The target was the twitching motility protein PilT from Bacillota, possibly a single domain of it.

Target sequence: MVRVIFGEKGTGNSKRIIQMANDSVDETQGSVVFIDAEGQYLFDLKHAIRFIDAGHYNINSPKMFYGFLAGIAAQDFDLQRIYVDGFRKLVKHPLNELEAMFAQIQDFADKSGIDIFIGVSEDGGEMPSYLKKYV

Starting minibinder sequence: MSEEEVVEEAKELLKEIIPLVSSPRFKIVLEEAIEVGELEFLEFFYIGIISSSNTPDEELIEAFKEALKKLLEELNQ

Predicted complex (target, then binder):
Amino acid sequence: MVRVIFGEKGTGNSKRIIQMANDSVDETQGSVVFIDAEGQYLFDLKHAIRFIDAGHYNINSPKMFYGFLAGIAAQDFDLQRIYVDGFRKLVKHPLNELEAMFAQIQDFADKSGIDIFIGVSEDGGEMPSYLKKYV
Amino acid sequence: MSEEEVVEEAKELLKEIIPLVSSPRFKIVLEEAIEVGELEFLEFFYIGIISSSNTPDEELIEAFKEALKKLLEELNQ
Repeated sequence: MVRVIFGEKGTGNSKRIIQMANDSVDETQGSVVFIDAEGQYLFDLKHAIRFIDAGHYNINSPKMFYGFLAGIAAQDFDLQRIYVDGFRKLVKHPLNELEAMFAQIQDFADKSGIDIFIGVSEDGGEMPSYLKKYV
Repeated sequence: MSEEEVVEEAKELLKEIIPLVSSPRFKIVLEEAIEVGELEFLEFFYIGIISSSNTPDEELIEAFKEALKKLLEELNQ
């Protein structure tokens, strides 16, 4: 399953995603991974959450992001949830061009039994209608 | 090697290890990597793998990581 946490920059979207990840530790029997590209709010995560600094890599396209998620899933048979903050710092393509990427990731998440939560912060832009099914 | 040749070699590597995999998730993920079959995906598939370390197929994953790393390094020649 894929879910999108949509919000405007500076409106507390990172705080929401961090809180969701922390709350999920007691709800999941497998591991929880938090992928961060924001680099500003790392210290509020519970110790049980595996942290990955995506800002360390040069992820800058939908295919790179999808490959990265798939590689994380390959190495963790116990993985149940991935939380992504700072997605728009990685993939800067217009949101209306990303429908195929979200559909691919949704199908992958369903096949592999993983829940993926992606924070999407967008300044002044409207949410594309296709994205509403993930919200 | 050309980008296309590296991708095809990587896909052949993936096909060779799938029958040896005990983890259903690892098998699903390898099948997806073959189906996508694009360089940008495969490069960051490797990066995702090295960021994690929790699998019953650890020895197979380590061998795969080394083989894939070698193939990707040939792109910089």

All structures and binding effects described here were computed, and would have to be confirmed by experiment.

## Variant 1: positions 38, 43 and 44

Glu38Ser, Glu43Gln and Phe44Gly together made predicted binding stronger than in the starting design, and this variant became the current lead. Ser38, in a loop, gave up the glutamate's salt bridge to target Lys63, while Gln43 only grazed target Met64. In helix 3, Gly44 lost the ring's contacts with target Asn58, Ile59, Met64 and Phe68 but kept a backbone hydrogen bond to Phe68. Binder Phe45 gained a backbone hydrogen bond to target Gly67, and binder Ile47 reached target Ile59. The helix may have settled closer, although this variant alone could not apportion credit.

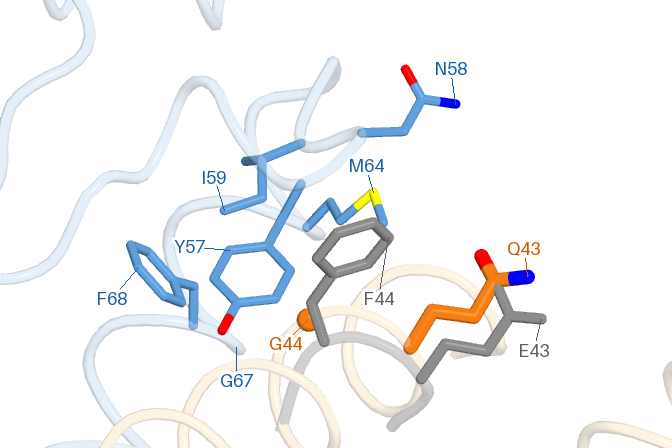
Phe44Gly and Glu43Gln near target Ile59, Met64, Gly67 and Phe68, with old side chains in gray, new ones in orange and target residues in blue. The close-ups each come from a single predicted structure, whose polar contacts are dashed; the description keeps to bonds found in a majority of the models.

## Variant 2: position 25

Arg25Val weakened predicted binding relative to the current lead. From helix 2, the arginine had lain against target Ala73, Leu79 and Ile114 and hydrogen-bonded to the backbone of Asp76, Phe77, Leu79 and Ser112. Valine retained only the Ala73 contact. A short, nonpolar side chain can neither reach these loops nor donate hydrogen bonds, which probably explained the loss.

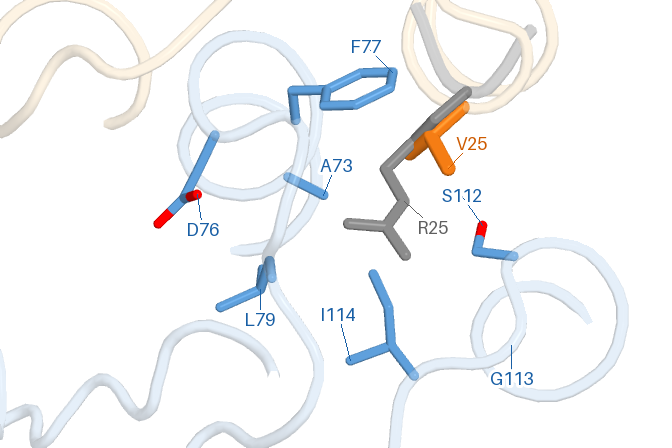
Arg25Val with target Ala73, Asp76, Phe77, Leu79, Ser112 and Ile114.

## Variant 3: position 52

With Ser52Arg, predicted binding was weaker. The serine, in the loop after helix 3, had hydrogen-bonded to target Arg50 and, through its backbone, to target Gln75. Arginine made only marginal contact with either, and binder Ser51 lost its contact with target Ile52. A long, positive side chain may have been poorly suited to a place beside the target's own arginine.

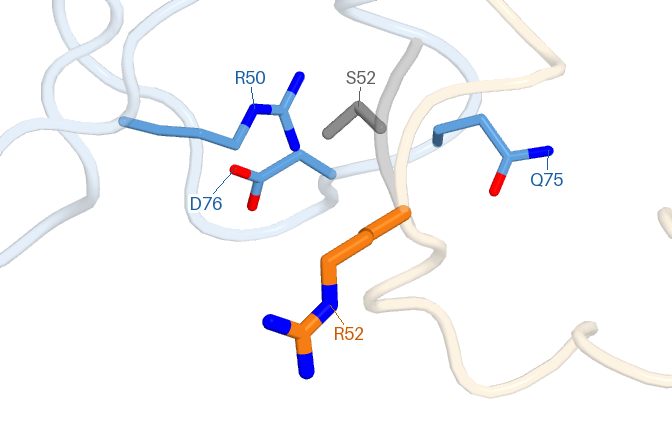
Ser52Arg beside target Arg50, Gln75 and Asp76.

## Variant 4: positions 47, 52 and 55

Combining Ile47Phe, Ser52Gln and Thr55Lys left predicted binding about the same, and the current lead was retained. Phe47 stayed against target Tyr57 and Phe68 but lost Ile59. The neutral Gln52 kept a hydrogen bond to target Arg50 and also lay against Ile72 and Gln75, while Lys55 made no lasting contact. Binder Asn54 lost hydrogen bonds to target Gln75 and Asp76, so gains and losses may have cancelled.

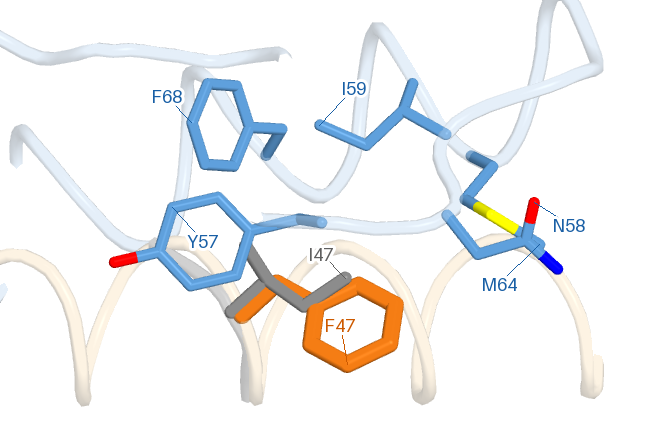
Ile47Phe near target Tyr57, Ile59 and Phe68.

## Variant 5: position 40

Glu40Gln had no appreciable effect on predicted binding and was not kept. This helix 3 residue still hydrogen-bonded to target Ser61 as an amide, although it no longer rested against target Lys63. The negative charge therefore appeared dispensable.

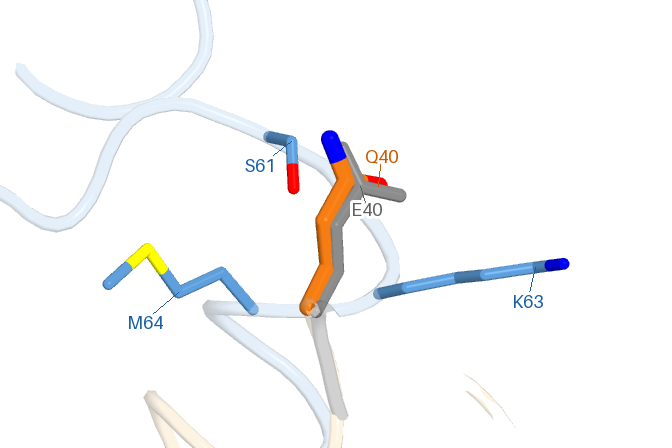
Glu40Gln beside target Ser61, Lys63 and Met64.

## Variant 6: position 44

Predicted binding became weaker when Gly44Phe restored the original residue. The ring regained its contacts with target Asn58, Ile59, Met64 and Phe68, but the backbone hydrogen bond from this position to Phe68 was lost. So were the bond between binder Phe45 and target Gly67 and the contact between binder Ile47 and target Ile59. This reversal isolated a benefit of glycine, probably because the absence of a side chain let helix 3 approach the target helix more closely.

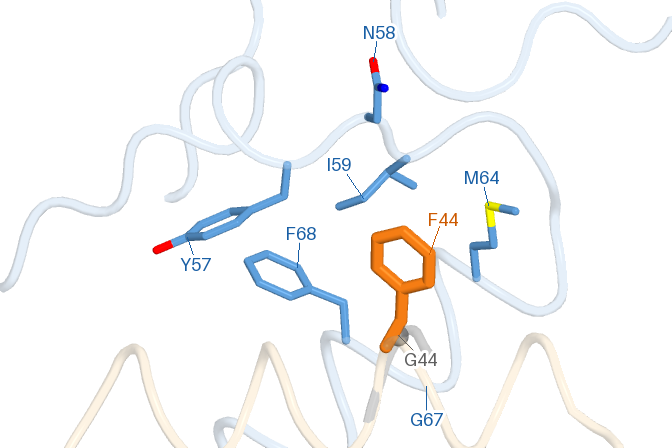
Gly44Phe among target Asn58, Ile59, Met64, Gly67 and Phe68.

## Variant 7: position 49

Ile49Thr gave essentially unchanged predicted binding and was not carried forward. Threonine, also branched at the beta carbon, preserved the contacts from helix 3 to target Gly71 and Gln75, though not the backbone hydrogen bond to Gln75. The site seemed to accept a smaller, more polar residue.

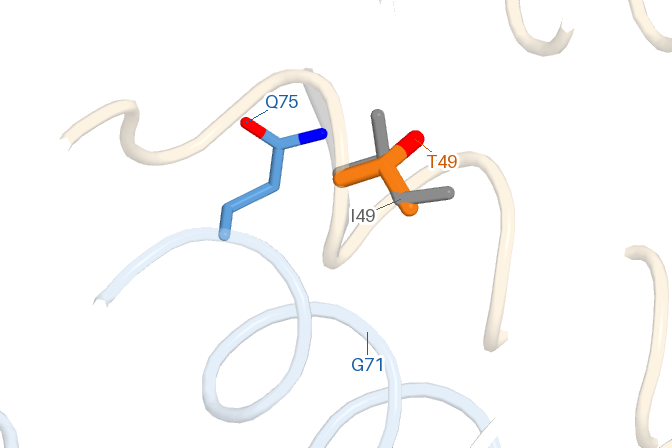
Ile49Thr next to target Gly71 and Gln75.

## Variant 8: positions 38 and 47

The pairing of Ser38Met with Ile47Gly made predicted binding much weaker. Met38 found no stable partner, whereas serine had brushed target Lys63. Gly47 retained only a trace of the isoleucine's contacts with target Tyr57 and Phe68, and none with Ile59. Binder Ile49 and Ser52 also lost hydrogen bonds to target Gln75 and Arg50, respectively. Another glycine so close to Gly44 may have destabilized helix 3, but the mutations were not tested separately.

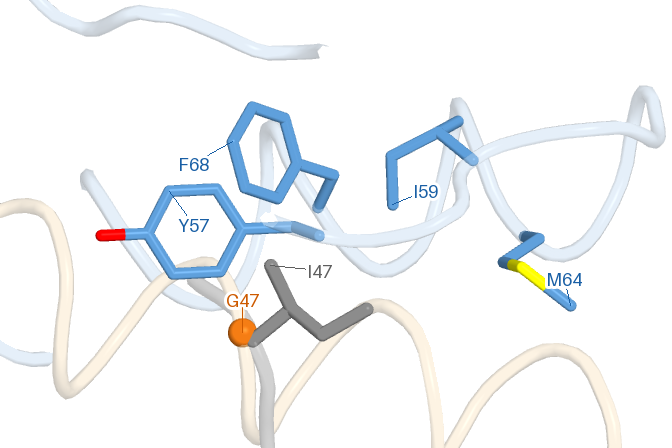
Ile47Gly with target Tyr57, Ile59 and Phe68.

## Variant 9: positions 45, 55 and 56

Predicted binding was similar to that of the current lead after Phe45His, Thr55Tyr and Pro56Tyr, and none was adopted. His45 kept the backbone hydrogen bond to target Gly67 and the contact with Gly71, but lost the phenylalanine's packing against Gly67 and Ala70. In the loop, Tyr55 reached target Arg50. Tyr56 exchanged the proline's contact with target Phe77 for contacts with Gln75 and Asp76, hydrogen-bonding to the latter. These additions may have offset poorer packing at position 45.

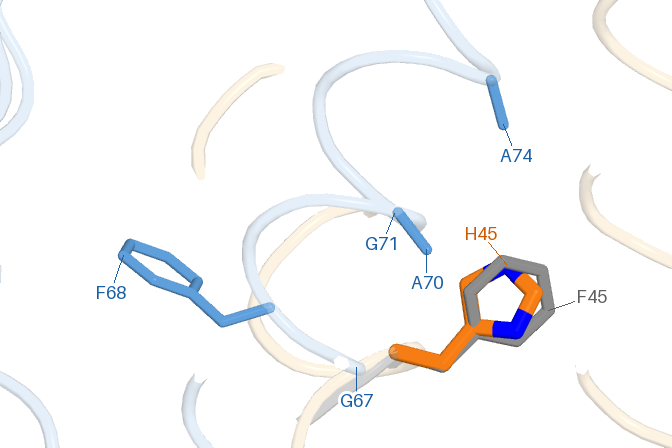
Phe45His facing target Gly67, Ala70, Gly71 and Ala74.

## Variant 10: position 47

Ile47Thr made little difference to predicted binding, so isoleucine stayed. Threonine still met target Tyr57 and Phe68 but no longer reached Ile59, while binder Ser51 gained a contact with target Tyr57. A large hydrophobic side chain did not appear necessary beside these aromatic rings.

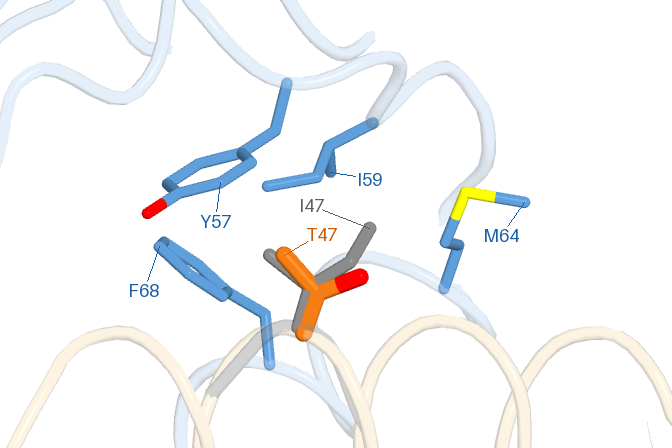
Ile47Thr near target Tyr57, Ile59 and Phe68.

## Variant 11: positions 28 and 48

A variant carrying Ile28Glu and Gly48Leu had weaker predicted binding. In helix 2, Glu28 only skimmed target Lys111, against which the isoleucine had rested, and formed no salt bridge. In helix 3, Leu48 made substantial contact with target Ile52, Tyr57, Phe68 and Ile72, where glycine had made little. However, binder Gly44 lost its backbone hydrogen bond to target Phe68, and binder Glu40 its bond to target Ser61. The leucine may have wedged the helices apart, although a contribution from Glu28 could not be excluded.

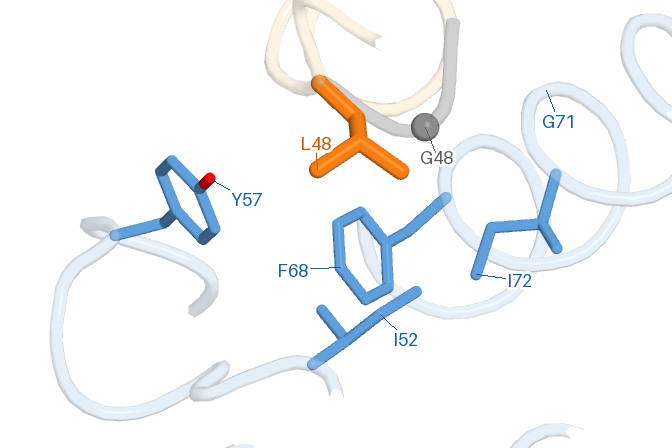
Gly48Leu among target Ile52, Tyr57, Phe68, Gly71 and Ile72.

## Variant 12: position 67

Ala67Lys strengthened predicted binding, and the variant became the current lead. Neither alanine nor lysine at this helix 4 position made lasting contact with the target. Elsewhere, binder Phe45 gained a contact with target Ala74, and binder Asn54 with target Phe77. The same additions had accompanied Ile47Thr without benefit, so the contacts did not explain the result.

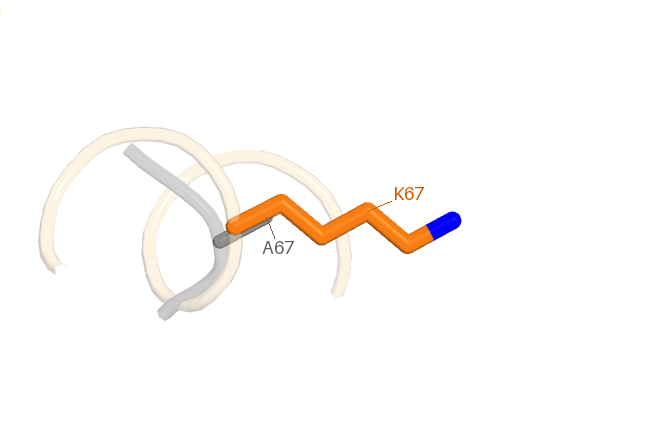
Ala67Lys in the binder, with no target residue near enough to be drawn.

## Variant 13: positions 21 and 28

Val21Ser and Ile28Ala together gave stronger predicted binding, and both were carried into the current lead. Loop position 21 lay outside the interface before and after, and Ala28 gave up the isoleucine's contact with target Lys111. Binder Arg25 also lost its hydrogen bond to the target Phe77 backbone, and binder Glu32 its contact with target Phe108. The contacts offered no explanation for the gain, which could not be assigned to either mutation.

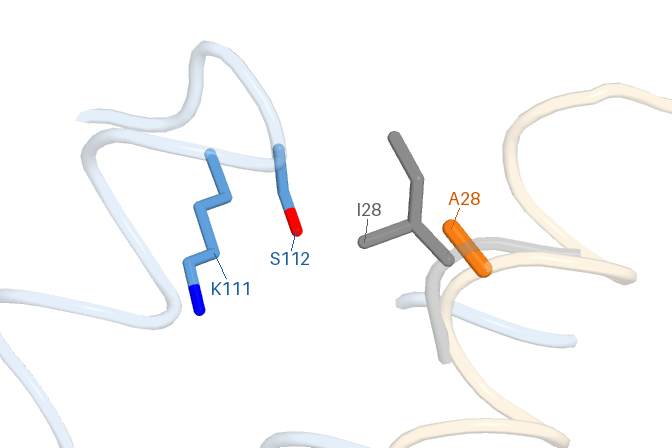
Ile28Ala near target Lys111 and Ser112.

## Variant 14: position 39

Predicted binding was stronger with Leu39Ile, which was incorporated into the current lead. This helix 3 position had no persistent target contact with either residue, and binder Ser52 lost its hydrogen bond to target Arg50. The different branching may have altered packing within the binder, but the interface contacts did not account for the effect.

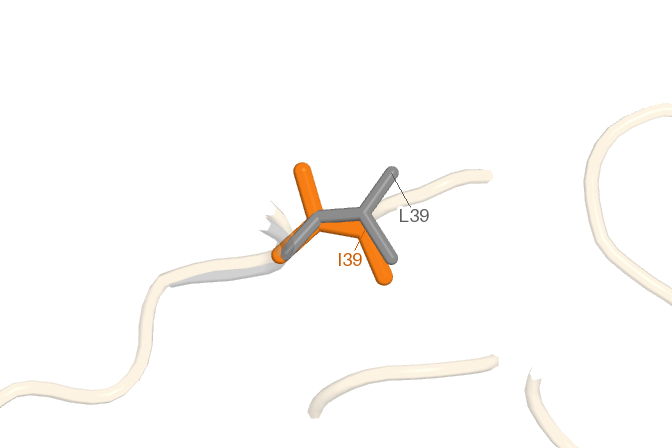
Leu39Ile in the binder, with no target residue within drawing distance.

## Variant 15: position 32

Glu32Asp resulted in weaker predicted binding. The glutamate in helix 2 had both hydrogen-bonded to target Tyr66 and lain against it. Aspartate, shorter by a methylene group, lost these interactions and instead formed a salt bridge with target Lys111. Reaching the tyrosine was apparently worth more than the new charge pair.

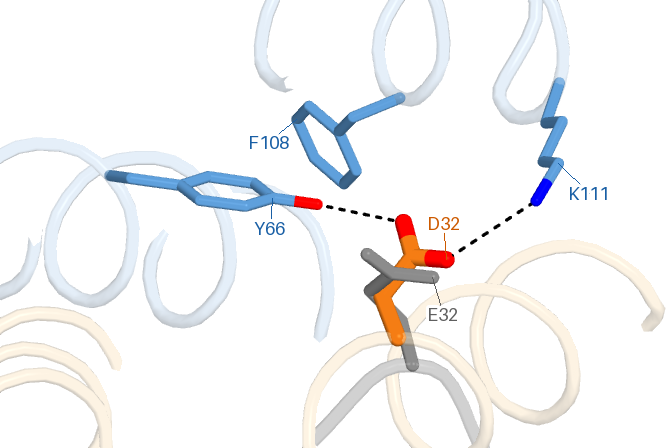
Glu32Asp with target Tyr66, Phe108 and Lys111.

## Variant 16: positions 41 and 43

Introducing Phe41Leu and Gln43Leu, both in helix 3, made predicted binding far weaker. Phe41 had covered target Tyr66, Gly67 and Ala70, whereas Leu41 reached only Tyr66. Leu43 made firmer contact with target Met64 than glutamine had. In helix 2, binder Arg25 lost its contact with target Leu79, Val29 its contact with target Ala74, and Glu32 its hydrogen bond to target Tyr66. Removing the flat ring plausibly unsettled both helices, although this variant did not isolate that change.

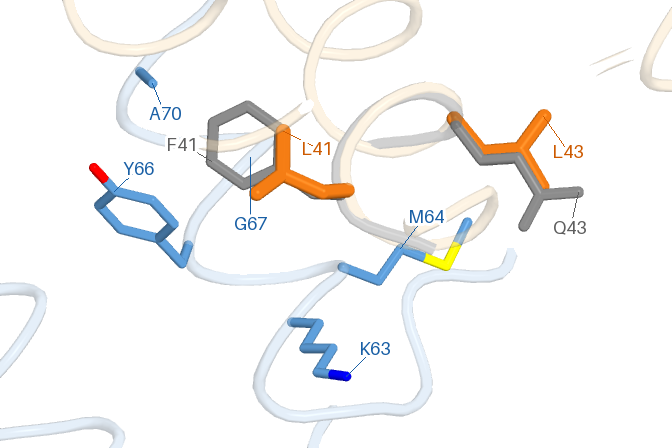
Phe41Leu and Gln43Leu near target Met64, Tyr66, Gly67 and Ala70.

## Variant 17: position 47

Under Ile47Ala, predicted binding held roughly level, and the current lead was unchanged. Alanine kept contact with target Tyr57 and Phe68 while losing Ile59, and binder Gln43 and Ile50 gained contacts with target Met64 and Tyr57, respectively. Since a methyl group sufficed, the large loss in variant 8 probably reflected glycine's flexibility, the lack of any side chain, or the accompanying Ser38Met.

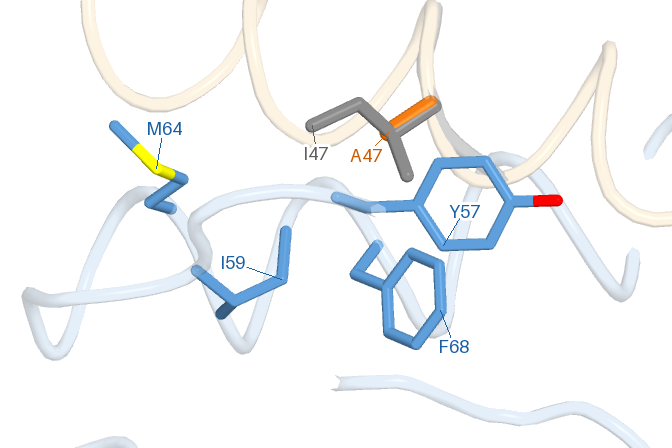
Ile47Ala facing target Tyr57, Ile59 and Phe68.

## Variant 18: positions 56 and 61

Much weaker predicted binding followed Pro56Val and Ile61Leu. Val56 in the loop still met target Phe77, and Leu61 in helix 4 still met target Gln75. The losses lay nearby: binder Ser53 and Asn54 lost backbone hydrogen bonds to target Gln75, and Asn54 also lost its bond to target Ser31. Either mutation could have shifted the loop. Proline itself was not evidently essential, since Tyr56 had been tolerated alongside other mutations in variant 9.

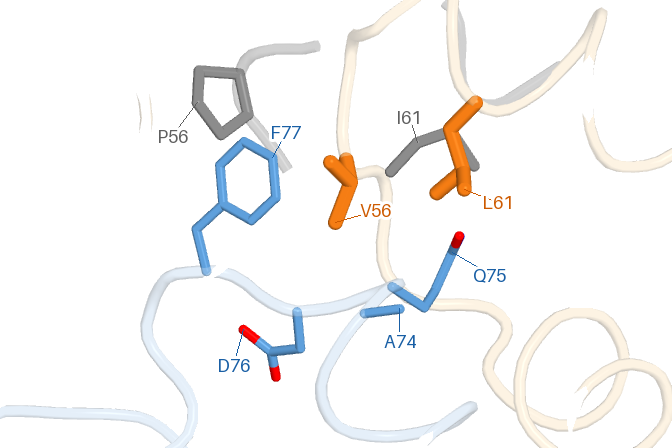
Pro56Val and Ile61Leu near target Gln75, Asp76 and Phe77, with the old binder overlaid on the new pose.

## Variant 19: position 41

Phe41Tyr led to weaker predicted binding. The tyrosine kept the ring's contacts with target Tyr66, Gly67 and Ala70, but its hydroxyl formed no hydrogen bond to the target, and binder Glu32 no longer lay against target Tyr66. The added polar group may have crowded this region, outweighing hydrogen bonds gained by binder Ser52 with target Arg50 and Gln75.

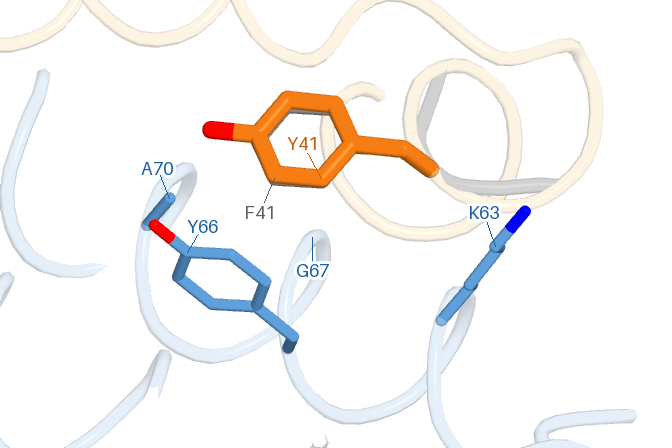
Phe41Tyr beside target Tyr66, Gly67 and Ala70.

## Final design and target preferences

The best design overall was variant 14, which carried Val21Ser, Ile28Ala, Glu38Ser, Leu39Ile, Glu43Gln, Phe44Gly and Ala67Lys. Its predicted binding was far stronger than that of the starting design, and its interface was modelled with confidence.

Final sequence: MSEEEVVEEAKELLKEIIPLSSSPRFKAVLEEAIEVGSIEFLQGFYIGIISSSNTPDEELIEAFKEKLKKLLEELNQ

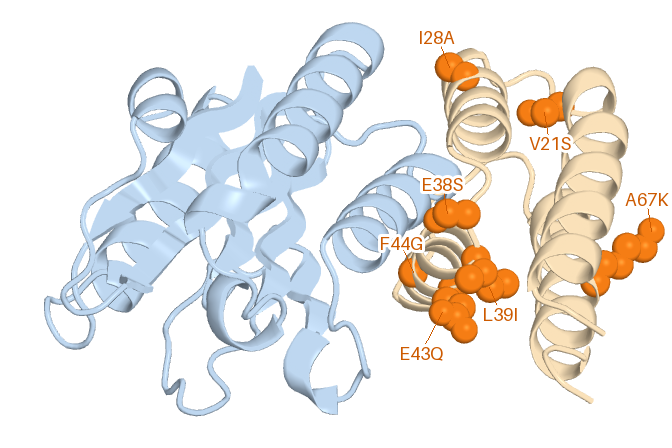
The final complex, with the target in pale blue, the binder in pale orange and side chains that differ from the start as orange spheres.

The predictions favored a close fit between binder helix 3 and the target helix bearing Gly67, Ala70, Gly71 and Ala74. Glycine was preferred to phenylalanine at binder position 44, and probably to leucine at 48, even though the larger residues touched more of the target. Phenylalanine was the best residue tested at 41, and Phe45 covered the adjoining flat surface, although histidine was tolerated there in combination.

On binder helix 2, the predictions favored long polar side chains: Arg25 for the target backbone at Asp76, Leu79 and Ser112, and Glu32 for target Tyr66. Binder Phe26 and Val29 supplied nonpolar contacts around target Ala74 but were not varied. The binder loop from Ser52 to Pro56, supported by Ile61, engaged target Gln75, Asp76 and Phe77, with Asn54 central to its hydrogen bonding. A neutral polar residue suited position 52.

Binder positions 40, 47 and 49 were more permissive, accepting glutamine, threonine or alanine, and threonine, respectively. Salt bridges to target Lys63 and Lys111 did not appear necessary, and some predicted gains came from outside the interface, at binder positions 39 and 67. The predictions argued against shortening Arg25 or Glu32, adding bulk at 44, or placing tyrosine at 41 or arginine at 52. The combinations Ser38Met with Ile47Gly, Phe41Leu with Gln43Leu, and Pro56Val with Ile61Leu were the most strongly disfavored.